Q: What surface does this antibody Fv cover on its target, ATP synthase subunit delta from a marine sediment metagenome?

Target: MEKQKIIEDVFDKALEIILKLNVKEYHNFIKKLILDNIEIGDETIFIGSSDQRKISESFIEDINKELKSKGEKGVLKLSVSYLPIKGGVVIGYGKIRKNISLELLLKNVREESEMQISKDLFN

Starting design: VH: DVQLQESGPGLVKPSQSLSLTCTVTGYSITNMKRLNWIRQFPGNELEWMGYITRWGRTVYNPSLKSRISITRDTSKNQFFLQLNPVTTEDTATYYCARLRIYDDLKGYWGQGTLVTVSA VL: DIKMTQSPSLMSASPGEKVTMTCSASSSIYVVYWYQQKPRSSPKPWIYLTSNLVSGVPARFSGSGSGTSYSLTISSMEAEDAATYYCQQEKDGLPTFGAGTKLEIK

Backbone model:
Amino acid sequence: MEKQKIIEDVFDKALEIILKLNVKEYHNFIKKLILDNIEIGDETIFIGSSDQRKISESFIEDINKELKSKGEKGVLKLSVSYLPIKGGVVIGYGKIRKNISLELLLKNVREESEMQISKDLFN
Amino acid sequence: DVQLQESGPGLVKPSQSLSLTCTVTGYSITNMKRLNWIRQFPGNELEWMGYITRWGRTVYNPSLKSRISITRDTSKNQFFLQLNPVTTEDTATYYCARLRIYDDLKGYWGQGTLVTVSA
Amino acid sequence: DIKMTQSPSLMSASPGEKVTMTCSASSSIYVVYWYQQKPRSSPKPWIYLTSNLVSGVPARFSGSGSGTSYSLTISSMEAEDAATYYCQQEKDGLPTFGAGTKLEIK
């Protein structure tokens, strides 16, 4: 109980730190998420409303230029609709969605860490 | 090490269906961005047939679109080609391959399997 | 569809000679990929993104080009380089291959 709360506090703090990155650092982070997770280059990129000022159509178009230089399709679109995420992206095509939001990424890392920490404590 | 291996019948009759399996070892196909089928005709011409993505999206060569299906079974780490119907012009060596090497894992081709279409 | 034309279709070179083969696209493309194929073997990735050597490819190989004109060069021919070389493009996600250049050792 007490150790799980400490772990949660550490990951909550990590989320806060990531969300306070400067625009350039956040752009590099989001660009890597996009490039690692798109499949064809025609997907739609969804963001949270909190990123409206940080992530623009011109940012997506710069990624499209990079994709084209590698022979990719390079026609990603930024969605006009926002999703209820605090940061990161969701990538979609048609009805298919790939959730790469910050809160989901950190949730997955926390669950893996808690399993390893519990294993180390109770071996 | 990643390996791709084609398998299936080497002889198919005209008007029937060609079915091939690609078995992947050393890496999960759910993490490979694009898994391709490519064929090489007896005159050595290479033709890209289509691919399936990590999310299960398929993209086909327009010349084959009415006859081709690419599917997968992630539990067996396999993906499949079906071409129906076939003619003698479909006689070729069929390869499964990973073509996108800039992200890669060092682009991989299977050893190929010859399929002869004859009566 | 973008047609890839390789030239020459067949060439020979003595050990130590510089070898250059070309690959032309019917319209402007961004990059090409090169494959080496020996008899009874599958094509092997050789050069990617126009100019980068696949790991294990000898440094005597290089690739260059832009737009519609691309080339593969061997600075000094060796017997093991005898093979057929294919170029490939994939603009807009639709791969097409050249017909190949067969390179023989004299």

A: It covers an acidic loop bearing Glu39, Ile40, Asp42 and Glu43, the neighboring strand residues Tyr93, Ile96 and Lys98, and a helix end and loop running from Lys68 to Glu72. Target residues carry no prefix, while H: and L: mark the binder's heavy and light chains, each numbered sequentially. All structures and outcomes come from comparing predicted complexes, not from measurement. Each mutant is judged against the reference, the best design so far.

Q: What does H:Tyr51 to Glu do in CDR-H2?

A: The mutant is level with the reference by the score. The tyrosine rests against Ile40, which the glutamate only grazes, and hydrogen bonds from H:Arg34 and H:Trp55 to the acidic loop drop out. The ring appears dispensable, but the starting design remains the reference.

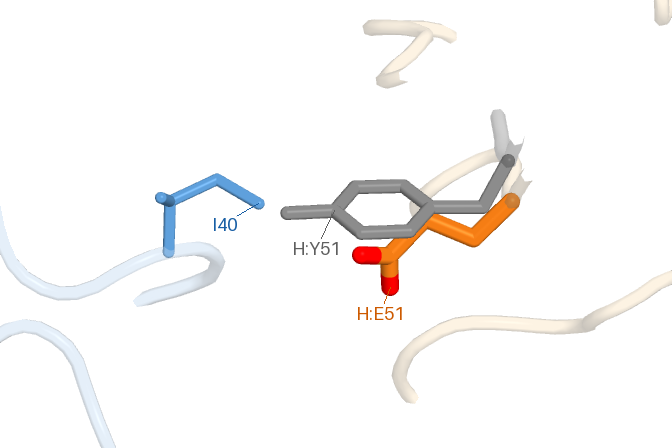
H:Tyr51 to Glu beside Ile40, with the old side chain gray, the new one orange and target residues blue. In every panel, a dashed line is a polar contact in that particular model; some don't hold up in repeat predictions, and the text doesn't count them.

Q: And H:Trp55 to Arg, in the same loop?

A: That mutation is computed to be unfavorable. Tryptophan hydrogen-bonds to Glu39 and lies against it, Ile91, Ile96 and Lys98. The arginine mutant has no reliable predicted placement, but a positive charge plausibly suits these isoleucines and the nearby lysine poorly.

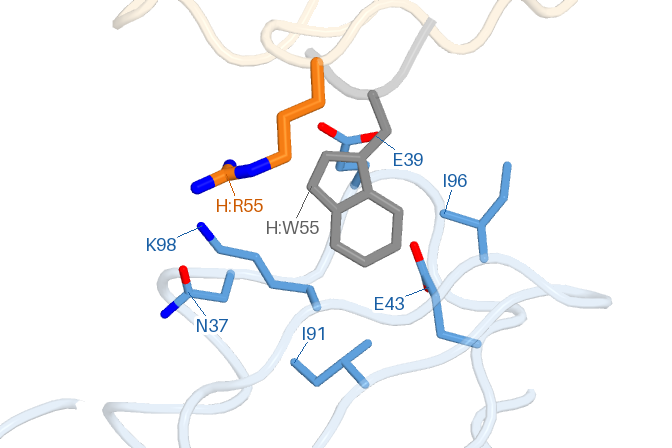
H:Trp55 to Arg near Glu39, Ile91, Ile96 and Lys98.

Q: How does L:Tyr33 to Phe fare in CDR-L1?

A: It is computed to be neutral. Removing the hydroxyl removes a hydrogen bond to the Lys70 backbone, and phenylalanine hardly reaches that residue. The bond seems to contribute little.

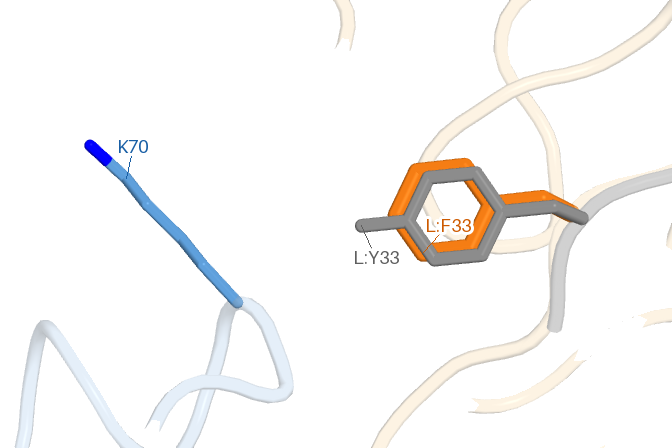
L:Tyr33 to Phe beside Lys70.

Q: What about H:Trp55 to Phe together with H:Arg100 to Pro in CDR-H3?

A: The score barely separates this mutant from the reference. Phenylalanine keeps the backbone hydrogen bond to Glu39 and contact with Glu39 and Lys98, but leaves Ile91 and Ile96. Proline gives up the arginine's salt bridge to Glu72, which also loses its hydrogen bond with H:Tyr102. H:Lys33 gains a bond to the Ile38 backbone, while like charges approach: H:Asp103 near Asp36, and L:Glu90 near Glu72. Gains and losses may cancel.

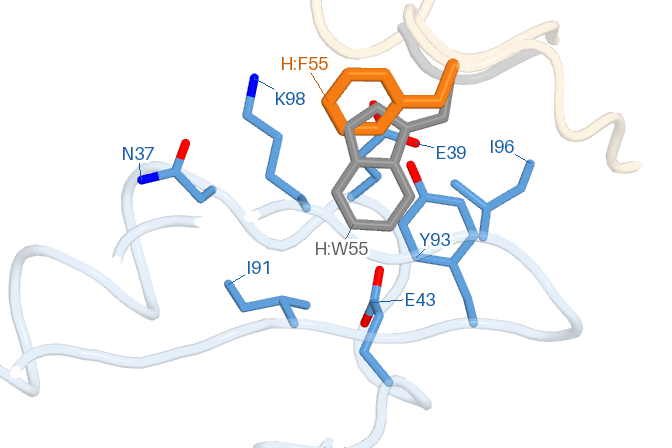
H:Trp55 to Phe among Glu39, Ile91, Ile96 and Lys98.

Q: Suppose H:Arg34 to Ser in CDR-H1 is paired with L:Tyr30 to Phe in CDR-L1?

A: The pair is inferior by the score. H:Arg34 links two target loops, hydrogen-bonding to the backbone of Glu39 and Ile40 and forming a salt bridge with Glu72. L:Tyr30 leans on Lys68 and Ser69. The mutant's docking is uncertain. Short, uncharged serine is the likelier culprit, though neither mutation is isolated.

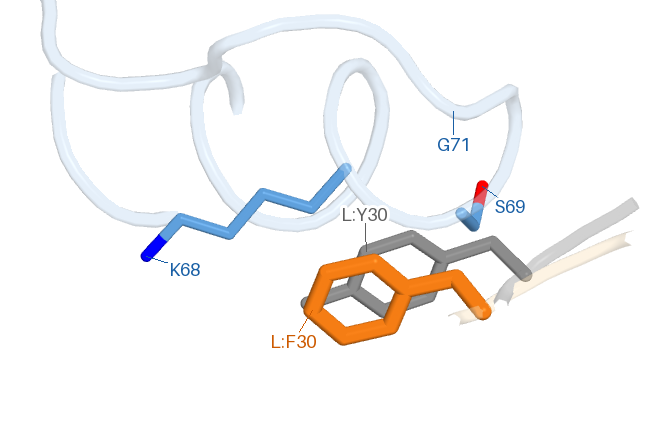
L:Tyr30 to Phe near Lys68, Ser69 and Gly71.

Q: What happens with H:Arg100 to Tyr?

A: Its computed effect is negligible. The salt bridge to Glu72 disappears, tyrosine finds no lasting contact, and L:Glu90 again lies close to Glu72. That bridge looks expendable, perhaps because H:Arg34 also pairs with Glu72.

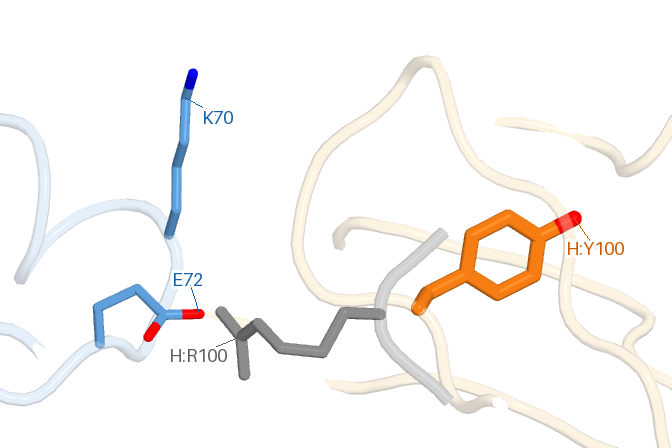
H:Arg100 to Tyr near Lys70 and Glu72.

Q: And H:Thr53 to Ser in CDR-H2?

A: This is computed to be unfavorable. Threonine hydrogen-bonds to Glu39 and fits against both Glu39 and Ile40. Serine retains a hydroxyl, yet the model cannot place the mutant with confidence. The missing methyl group may matter for packing or for holding the loop's shape.

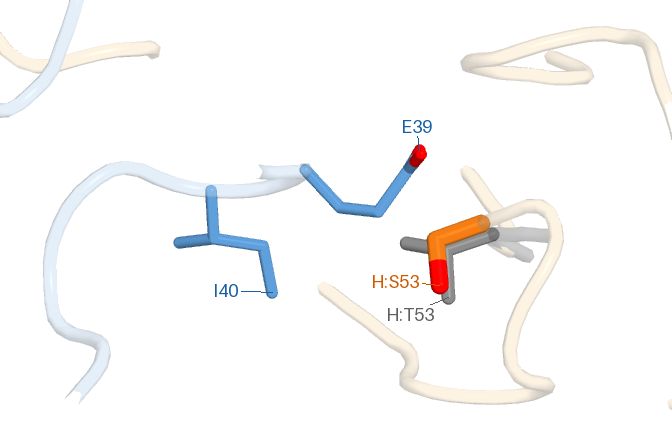
H:Thr53 to Ser beside Glu39 and Ile40.

Q: What of H:Thr53 to Asn combined with H:Arg54 to Ser?

A: That mutant is far inferior by the score, and no dependable complex emerges. Besides the threonine's fit, it gives up an arginine that forms a salt bridge with Glu39 and hydrogen-bonds to the Asp36 backbone. Disturbing adjacent residues that both hold Glu39 probably undermines the site, but their shares cannot be separated.

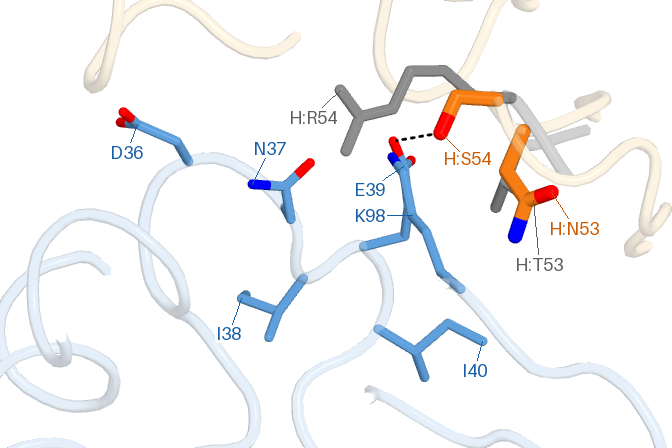
H:Thr53 to Asn and H:Arg54 to Ser near Asp36, Glu39 and Ile40.

Q: How does H:Trp55 to Ile compare?

A: It is computed to be favorable and becomes the reference. Isoleucine keeps only the packing against Glu39, losing the tryptophan's hydrogen bonds and wider reach. H:Arg54 now lies against Glu39 too, while H:Thr53 loses its hydrogen bond there. The contacts alone do not explain the gain. A compact nonpolar side chain may let the loop settle better than an aromatic ring or arginine does.

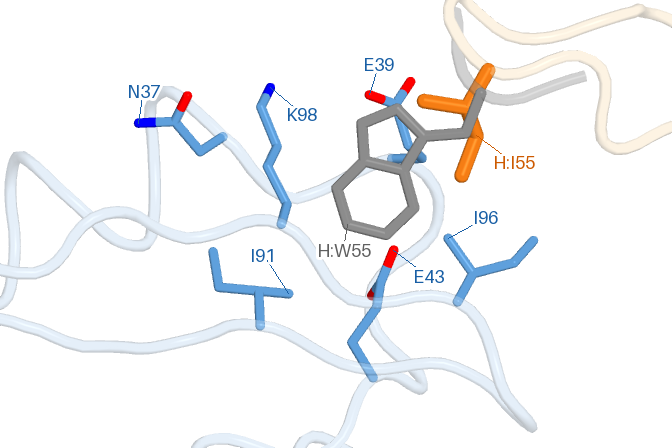
H:Trp55 to Ile near Glu39, Ile91, Ile96 and Lys98.

Q: With H:Ile55 in place, what does H:Arg100 to Phe do?

A: The score is essentially unchanged. Like tyrosine, phenylalanine forfeits the Glu72 salt bridge without a stable replacement, and L:Glu90 ends up near Glu72. Backbone hydrogen bonds along Ile38 to Ile40 reshuffle, and H:Ile55 leaves Glu39. The mutation is not kept.

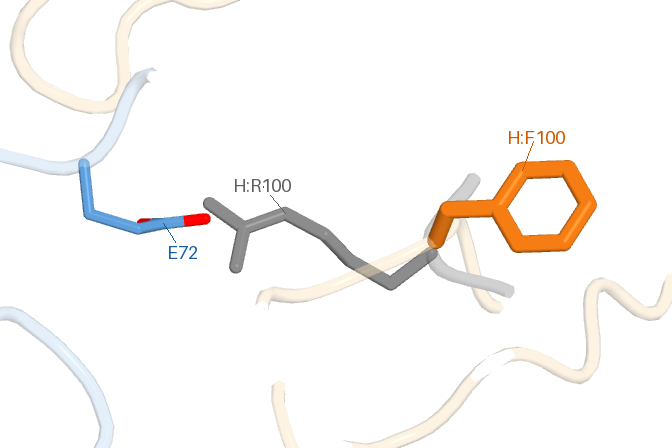
H:Arg100 to Phe near Glu72.

Q: And H:Arg57 to Asp in CDR-H2?

A: This one is computed to be strongly unfavorable, with no trustworthy binding geometry. Arginine lies across Ile40 and Tyr93 and forms salt bridges with Asp42 and Glu43. Aspartate is too short to supply the same packing and would presumably repel those carboxylates.

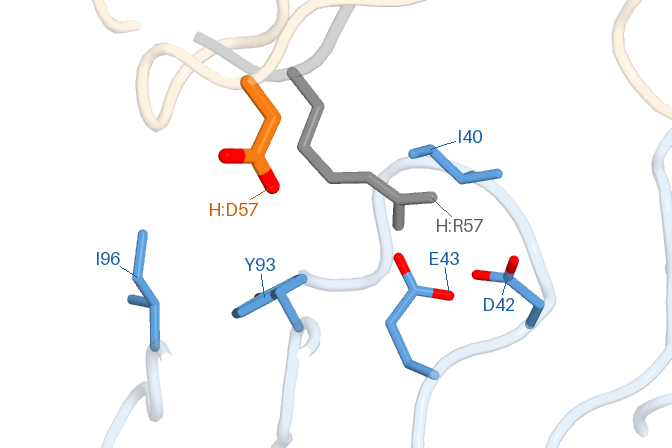
H:Arg57 to Asp near Ile40, Asp42, Glu43 and Tyr93.

Q: What comes of L:Asp92 to Glu in CDR-L3?

A: It ties with the reference by the score. Aspartate only brushes Gly71, Glu72 and Lys73, whereas the glutamate makes a main-chain hydrogen bond with Gly71. Elsewhere H:Arg34 shifts a bond from Ile40 to Glu39, H:Arg54 loses one to the Ile38 backbone, and H:Ile55 leaves Glu39. Keeping the charge brings no net change.

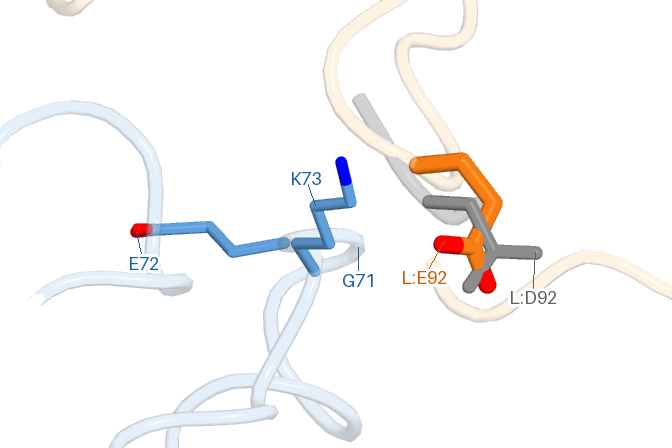
L:Asp92 to Glu beside Gly71, Glu72 and Lys73.

Q: And L:Asp92 to Arg?

A: By the score, it is inferior. Arginine merely skims the same residues, and the heavy-chain contacts shift as they do with glutamate, but without the Gly71 bond to compensate. A positive charge near Lys73 may also be unwelcome, although no direct repulsion appears.

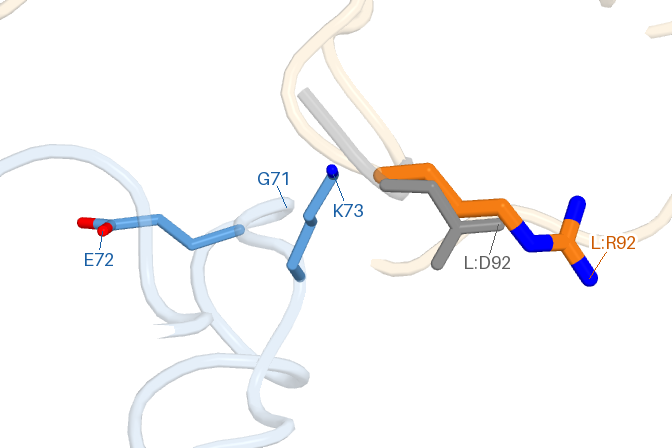
L:Asp92 to Arg beside Gly71, Glu72 and Lys73.

Q: What about L:Glu90 to Thr, also in CDR-L3?

A: The mutant is superior by the score and takes over as the reference. Both side chains sit against Gly71, but threonine removes a negative charge near Glu72, which plausibly lets that loop nestle closer. L:Gly93 gains a main-chain hydrogen bond with Gly71, and H:Ile101 meets Glu72. H:Ile55 replaces H:Arg57 against Tyr93, while the hydrogen bonds from H:Tyr102 to Glu72 and H:Arg54 to Ile38 are lost.

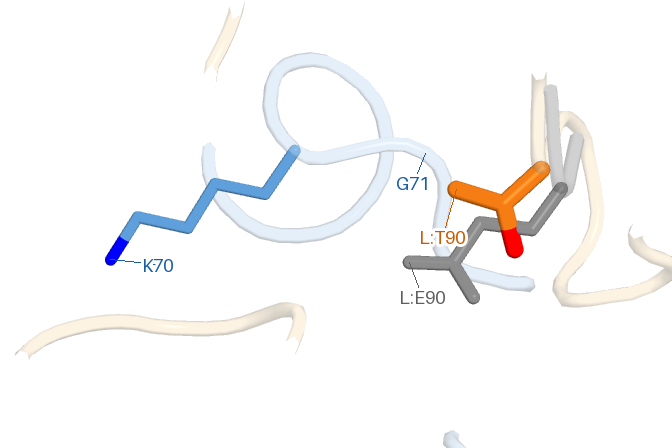
L:Glu90 to Thr near Lys70 and Gly71.

Q: On that background, how do H:Arg100 to Pro and L:Tyr30 to Lys fare together?

A: The combination is computed to be favorable, and both are kept. H:Arg100 already lacks a persistent target contact in this reference, and proline makes none either. Lysine keeps the tyrosine's contact with Ser69 but not with Lys68. H:Lys33 now bonds to the Ile38 backbone and lies against Glu39, H:Arg34 trades its Ile40 bond for one with Glu39, and H:Ile55 leaves Glu39 and Tyr93. Proline might stiffen CDR-H3 helpfully, but neither mutation can be credited alone.

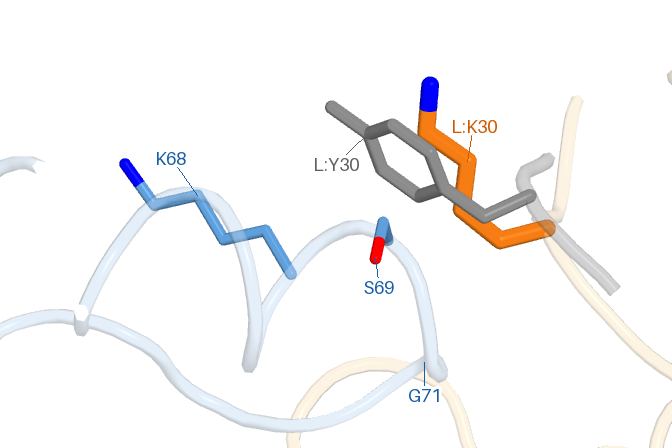
L:Tyr30 to Lys near Lys68, Ser69 and Gly71.

Q: Which design is best overall?

A: The one carrying H:Trp55 to Ile, H:Arg100 to Pro, L:Tyr30 to Lys and L:Glu90 to Thr. It is far superior to the start by the score, and its interface is predicted with confidence.

Final design: VH: DVQLQESGPGLVKPSQSLSLTCTVTGYSITNMKRLNWIRQFPGNELEWMGYITRIGRTVYNPSLKSRISITRDTSKNQFFLQLNPVTTEDTATYYCARLPIYDDLKGYWGQGTLVTVSA VL: DIKMTQSPSLMSASPGEKVTMTCSASSSIKVVYWYQQKPRSSPKPWIYLTSNLVSGVPARFSGSGSGTSYSLTISSMEAEDAATYYCQQTKDGLPTFGAGTKLEIK

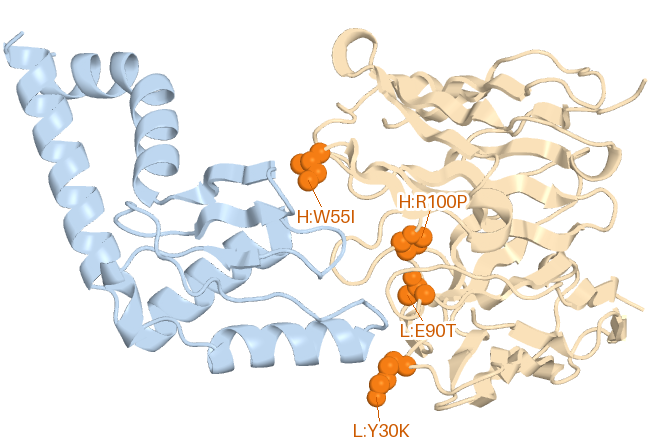
The final complex, with the target pale blue, the binder pale orange and the side chains that differ from the start as orange spheres.

Q: So what does this target want from a binder?

A: The predictions favor long, positive side chains around its acidic loops: H:Arg54 at Glu39, H:Arg57 at Asp42, and H:Arg34 at Glu72, with H:Lys33 bonding to the target backbone. Of these, only H:Arg57 is tested alone. They also favor threonine at H:53, fitted against Glu39 and Ile40, and compact, nonpolar isoleucine at H:55, which ends up against Ile96.

On the other side of the site, H:Tyr102 and L:Leu49 rest on Lys70, and the predictions prefer small, uncharged threonine at L:90 beside Gly71. The H:Tyr51 ring, the L:Tyr33 hydroxyl and the H:Arg100 salt bridge appear optional, while proline at H:100 and lysine at L:30 are favored as a pair.

The predictions argue against aspartate at H:57, serine at H:53, and mutants that shorten H:Arg34 or H:Arg54. They also argue against adding positive charge indiscriminately, since arginine is unfavorable at both H:55 and L:92.